A phenylalanine on one of the target's helices, surrounded by nanobody side chains, was the landmark of this site. Near it lay a basic patch and a strand available for backbone pairing. The target was a tRNA/rRNA methyltransferase SpoU type domain-containing protein, possibly just one domain of it.

Target sequence: MPDVLRTARRVVVMESVNDHTNIGAIFRSAAALGMDAVLLSPDCADPLYRRSVKVSMGAVFSVPYARLDIWPQGLEAVREAGFRLLALTPGEKARSLDEVAPHRMDRVALMLGAEGAGLSRRALAAADEWVRIPMSHGVDSLNVGAAAAVAFYAVATGRPRE

Starting nanobody: EVQLVESGGGVVQPGRSLRLSCAASGFTLSDHDIHWVRQAPGKGLEWIGNIDPDGDTDYNPSLKSLVTISRDDSTNTLYLQMNSLRAEDTAIYYCAKEGEPDSPPGLEWHKIYWGKGTLVTVSS

All structures and outcomes here were computed predictions, untested by experiment. Numbering is sequential along each chain and follows no antibody scheme. Every mutation was made in the binder, and each mutant was compared with the baseline, the best design up to that point.

## Mutant 1: positions 50 and 110

Aspartate went in place of Asn50, which grazed target Arg50 from CDR2, and glycine in place of His110, which contacted target Leu48 and Tyr65 from CDR3. Predicted affinity was much higher, and both mutations were kept. Asp50 formed a salt bridge with Arg50, while Gly110 preserved the backbone hydrogen bond to Tyr65. The charge pair probably helped, although neither mutation was tested alone.

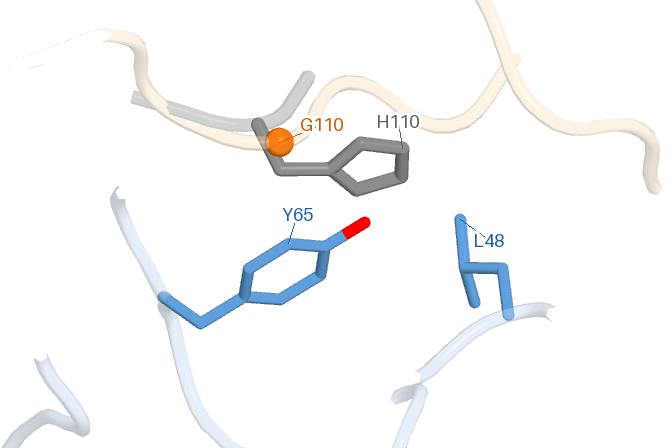
Glycine in place of His110 near target Leu48 and Tyr65, with the old side chain gray, the new residue orange and the target blue. Here and below, any dashes link polar atoms that lie close in one sampled model; the text goes by what most predictions agree on, which may be fewer bonds.

## Mutant 2: positions 108 and 112

CDR3 received arginine in place of Glu108, a backbone partner of target Arg67, and phenylalanine in place of Ile112, which rested against target Phe61. The modelled interface deteriorated sharply. No reliable pose emerged, so crowding around Phe61 was only a possible cause.

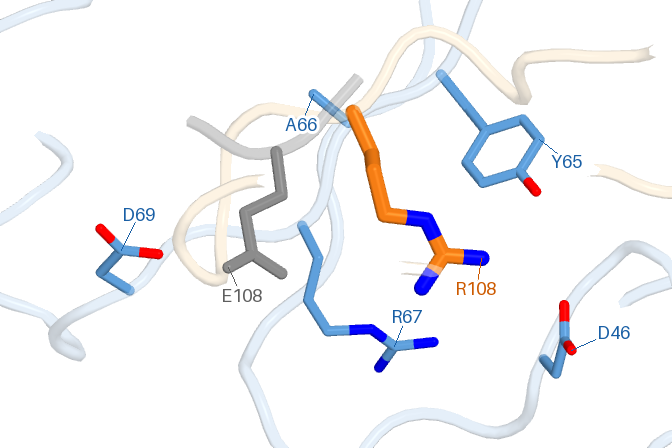
Arginine in place of Glu108, overlaid on the baseline pose beside target Asp46, Tyr65, Ala66, Arg67 and Asp69.

## Mutant 3: positions 35 and 59

This mutant had phenylalanine in place of His35, which met target Val53 and Phe61 from CDR1, and phenylalanine in place of Tyr59, which brushed target Lys54 from CDR2. It was predicted to bind more tightly and became the baseline. Phe35 kept both contacts and added target Arg50, whereas Phe59 made no lasting contact. A nonpolar ring at 35 plausibly suited its hydrophobic neighbours better.

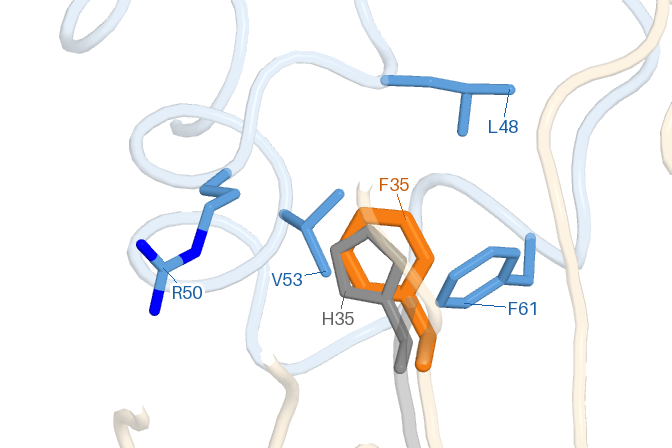
Phenylalanine in place of His35, with target Leu48, Arg50, Val53 and Phe61.

## Mutant 4: positions 35 and 111

Aspartate was tried in place of Phe35, which touched target Arg50, Val53 and Phe61, with tryptophan in place of Lys111, which skimmed target Leu48. Predicted affinity was far lower. The binder could not be placed reliably, perhaps because a charge now faced a hydrophobic patch, though the bulky tryptophan could also have interfered.

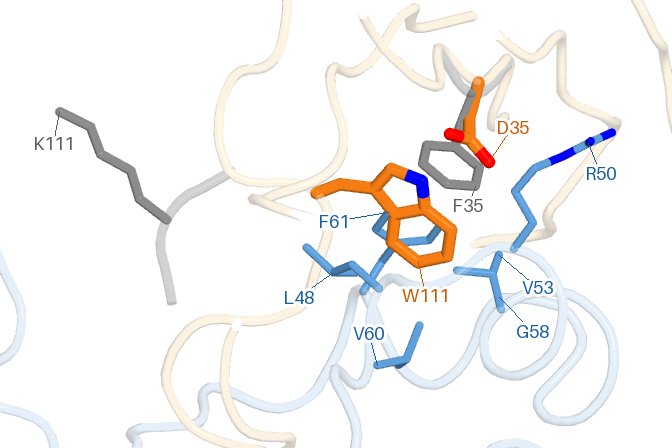
Aspartate in place of Phe35 and tryptophan in place of Lys111, overlaid on the baseline pose near target Leu48, Arg50, Val53 and Phe61.

## Mutant 5: positions 35 and 50

Histidine returned in place of Phe35 and asparagine in place of Asp50, both of which lay against target Arg50. The modelled interaction got weaker. His35 still touched target Val53 and Phe61 but missed Arg50, and Asn50 offered a hydrogen bond instead of a salt bridge. Binder Asp56 lost its bridge too, suggesting a looser hold on the arginine.

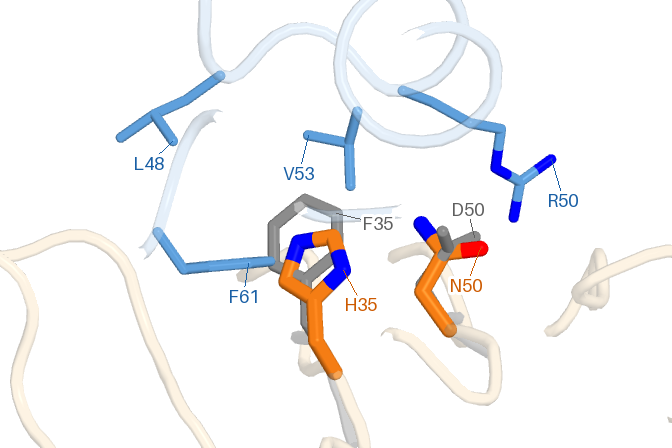
Histidine in place of Phe35 and asparagine in place of Asp50, with target Leu48, Arg50, Val53 and Phe61.

## Mutant 6: positions 56 and 110

Lysine stood in place of Asp56, a CDR2 salt-bridge partner of target Arg50, and alanine in place of Gly110, backbone-bonded to target Tyr65. The pair was predicted to impair binding. Both backbone bonds survived and Ala110 added packing against Tyr65, so the likelier cost was exchanging a salt bridge for a positive charge near Arg50.

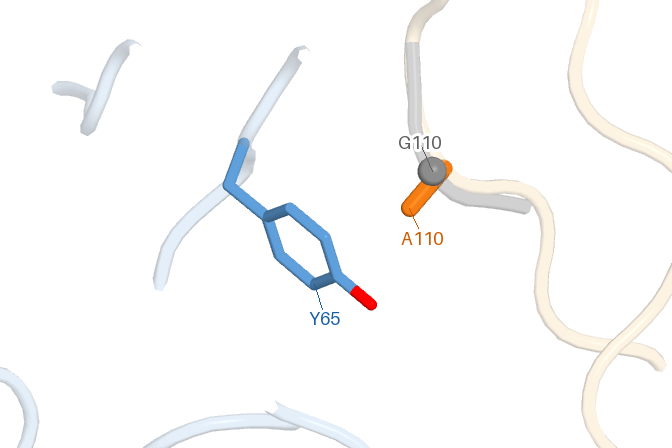
Alanine in place of Gly110 beside target Tyr65.

## Mutant 7: positions 106 and 108

CDR3 took tyrosine in place of Gly106 and arginine in place of Glu108, whose backbones bonded to target Asp69 and Arg67 respectively. Predicted affinity was about the same, and the baseline stayed. The backbone bonds held, and Arg108 gained a salt bridge to Asp69, possibly offset by repulsion from Arg67. This tolerance pointed to Phe112 as the likelier problem in mutant 2.

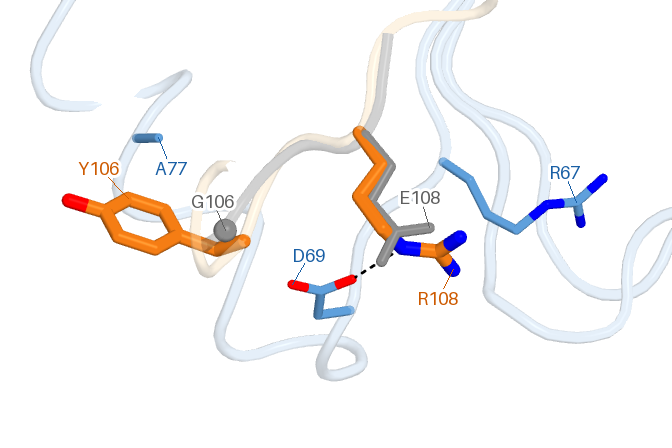
Tyrosine in place of Gly106 and arginine in place of Glu108, with target Arg67, Asp69 and Ala77.

## Mutant 8: positions 103 and 104

Tryptophan in place of Ser103 and threonine in place of Pro104 altered a stretch of CDR3 without persistent target contacts. The modelled interface improved, and both were carried forward. Thr104 reached target Pro2, but Trp103 found no stable partner and some contacts elsewhere disappeared. The contacts explained little, though removing proline may have let the loop settle differently.

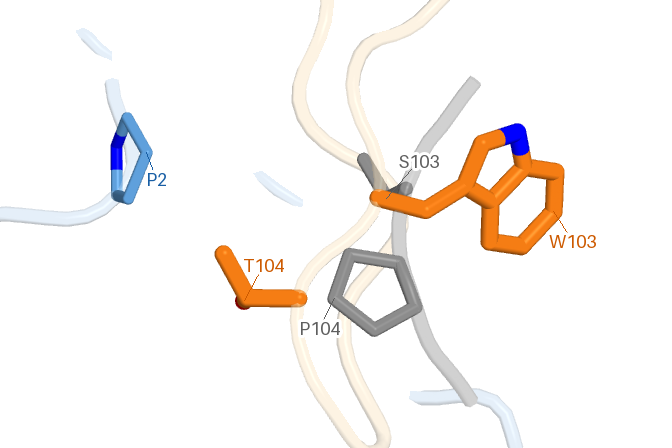
Tryptophan in place of Ser103 and threonine in place of Pro104, with target Pro2.

## Mutant 9: positions 50 and 58

Phenylalanine went in place of Asp50 and alanine in place of Asp58, the CDR2 partners of target Arg50 and Lys54 respectively. The mutant was predicted to bind much more weakly. Phe50 still leaned on Arg50, but both salt bridges were gone. Packing apparently could not replace charge pairing.

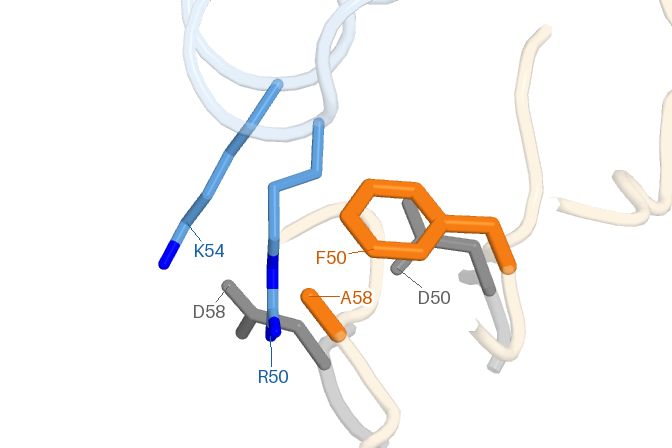
Phenylalanine in place of Asp50 and alanine in place of Asp58, with target Arg50 and Lys54.

## Mutant 10: positions 52 and 108

The mutations were tyrosine in place of Asp52, salt-bridged from CDR2 to target Arg50, and methionine in place of Glu108, backbone-bonded to target Arg67. The modelled interaction got far weaker, leaving no dependable pose. Since position 108 had tolerated arginine, losing Asp52 was the stronger suspect.

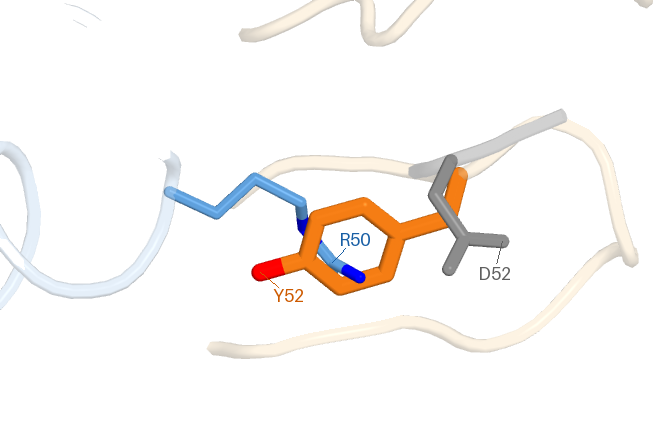
Tyrosine in place of Asp52, overlaid on the baseline pose beside target Arg50.

## Mutant 11: positions 107 and 109

Isoleucine was put in place of Leu107, which touched target Ala66 and Leu68, and leucine in place of Trp109, which spanned target Met1, Val4, Leu5, Pro64, Tyr65 and Ala66. This was predicted to impair binding severely, and the pose was uncertain. Leucine was probably too small to cover the tryptophan's surface, although altered branching at 107 may have contributed.

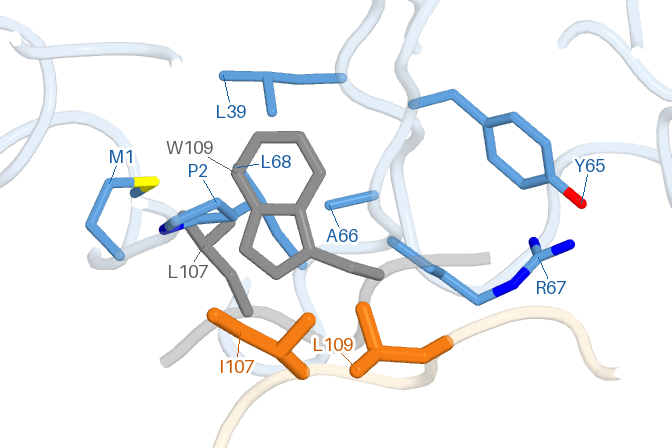
Isoleucine in place of Leu107 and leucine in place of Trp109, with target Met1, Pro2, Leu39 and Tyr65 through Leu68.

## Mutant 12: positions 33 and 51

This mutant carried tryptophan in place of Asp33, which lay against target Arg50 from CDR1, and glutamate in place of Ile51, which scarcely reached it. Predicted affinity was much lower. Both new residues made similar contacts, but binder Phe35, Asp50 and Asp52 lost their packing against Arg50. The large ring or the new charge may have distorted that cluster.

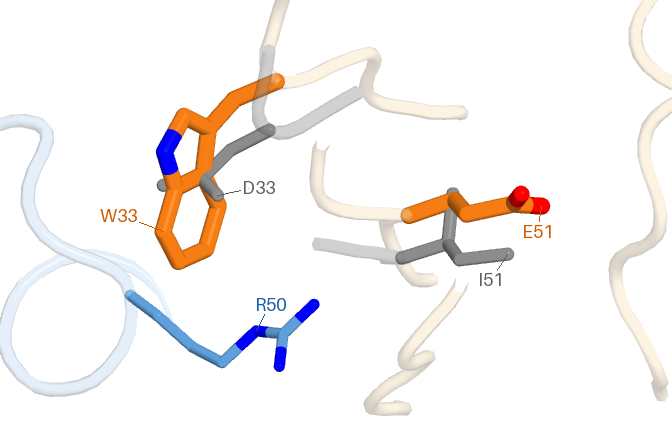
Tryptophan in place of Asp33 and glutamate in place of Ile51, with target Arg50.

## Mutant 13: positions 98 and 110

CDR3 received glutamine in place of Glu98, which touched target Leu48 near the like-charged Asp46, and proline in place of Gly110, backbone-bonded to target Tyr65. The modelled interaction was essentially unchanged, and neither was kept. Gln98 hydrogen-bonded to Asp46, while Pro110, lacking an amide hydrogen, traded the backbone bond for packing against Tyr65. Gains and losses may have cancelled.

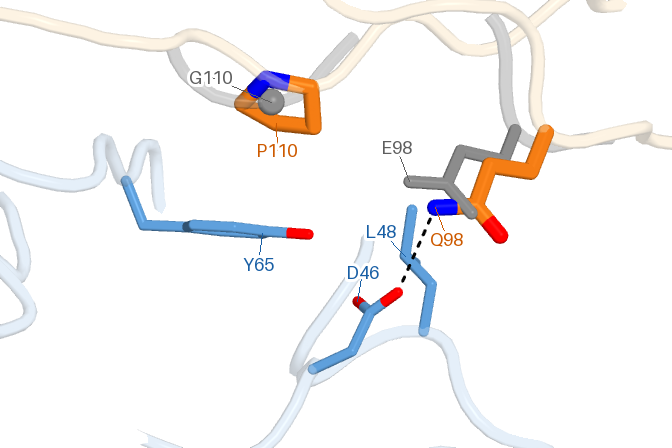
Glutamine in place of Glu98 and proline in place of Gly110, with target Asp46, Leu48 and Tyr65.

## Mutant 14: positions 110 and 111

Aspartate went in place of Gly110, the partner of target Tyr65, and asparagine in place of Lys111, at the edge of target Leu48. The modelled interface deteriorated greatly. Asp110 added contacts with Tyr65 and Asn111 held none with the target, while packing around target Arg50 thinned. Partly burying a charge may have been costly, but the local contacts gave no clear answer.

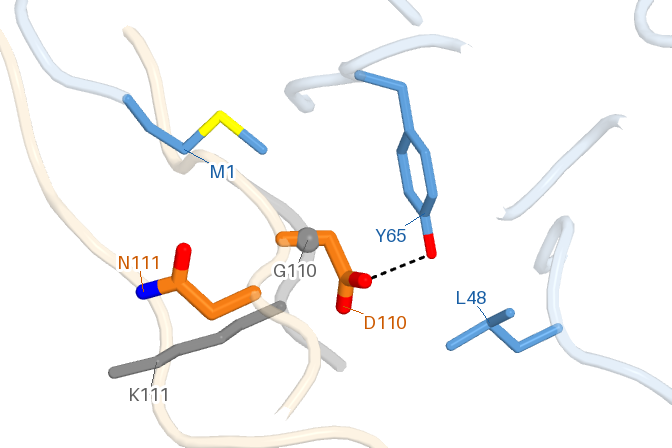
Aspartate in place of Gly110 and asparagine in place of Lys111, with target Met1, Leu48 and Tyr65.

## Mutant 15: positions 35 and 52

Valine was tried in place of Phe35, which touched target Arg50, Val53 and Phe61, with arginine in place of Asp52, salt-bridged to Arg50. The mutant was predicted to bind far more weakly. Val35 reached only Phe61, and Arg52 set a positive charge beside Arg50. Lost packing and repulsion were both plausible causes.

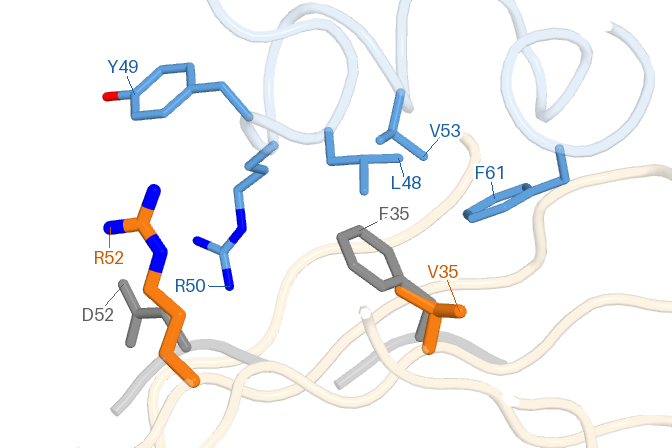
Valine in place of Phe35 and arginine in place of Asp52, with target Leu48, Tyr49, Arg50, Val53 and Phe61.

## Mutant 16: positions 33 and 106

Serine stood in place of Asp33, which touched target Arg50, and histidine in place of Gly106, backbone-bonded to target Asp69. Predicted affinity hardly moved, and the baseline remained. Ser33 lost hold of Arg50, while His106 added contacts with target Asp69, Gly74 and Ala77, perhaps in compensation.

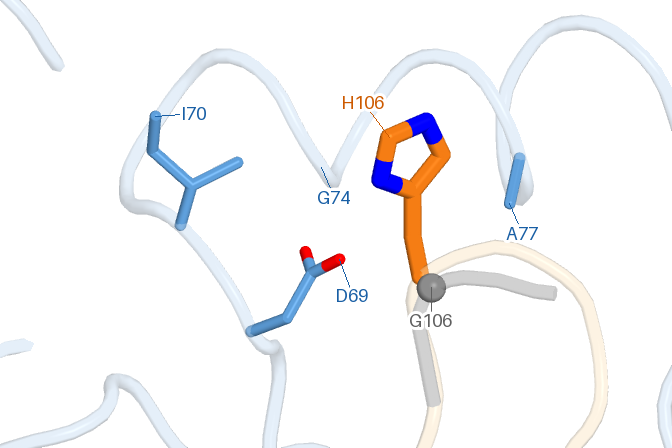
Histidine in place of Gly106, with target Asp69, Ile70, Gly74 and Ala77.

## What the predictions favored

Mutant 8 ranked best, with much higher predicted affinity than the starting nanobody. It differed from the start by carrying Phe35, Asp50, Phe59, Trp103, Thr104 and Gly110.

Final sequence: EVQLVESGGGVVQPGRSLRLSCAASGFTLSDHDIFWVRQAPGKGLEWIGDIDPDGDTDFNPSLKSLVTISRDDSTNTLYLQMNSLRAEDTAIYYCAKEGEPDWTPGLEWGKIYWGKGTLVTVSS

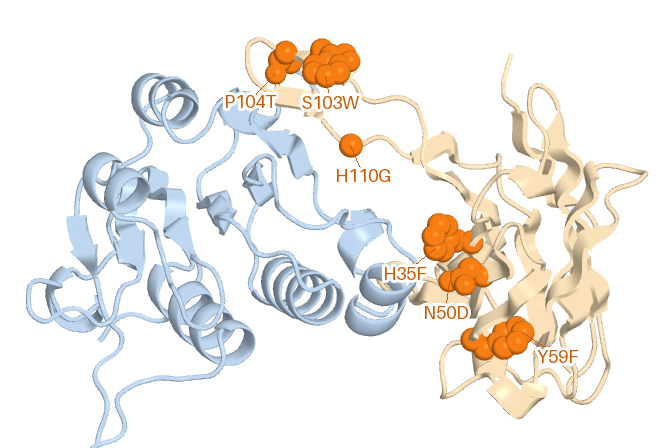
The whole final complex, with the target pale blue, the binder pale orange and side chains that differ from the start as orange spheres.

The predictions favored an acidic CDR2, with binder Asp50, Asp52 and Asp56 around target Arg50 and binder Asp58 opposite target Lys54. Target Phe61 was best served by hydrophobic company: binder Phe35 and Ile112, alongside the unmutated framework residues Val37, Leu45 and Trp114.

In CDR3, the favored design laid Leu107 and the broad ring of Trp109 on nonpolar target surface, and paired the backbone at 106, 108 and 110 with target Asp69, Arg67 and Tyr65. Binder positions 106 and 108 accepted quite different side chains. Position 110 did well with glycine and tolerated proline alongside Gln98.

Because mutations came in pairs, individual effects remained inferences. Within that limit, the predictions argued against removing or reversing the binder's CDR2 acids, shrinking its rings at 35 and 109, adding bulk at 33 or 112, and placing acids at 35, 51 or 110.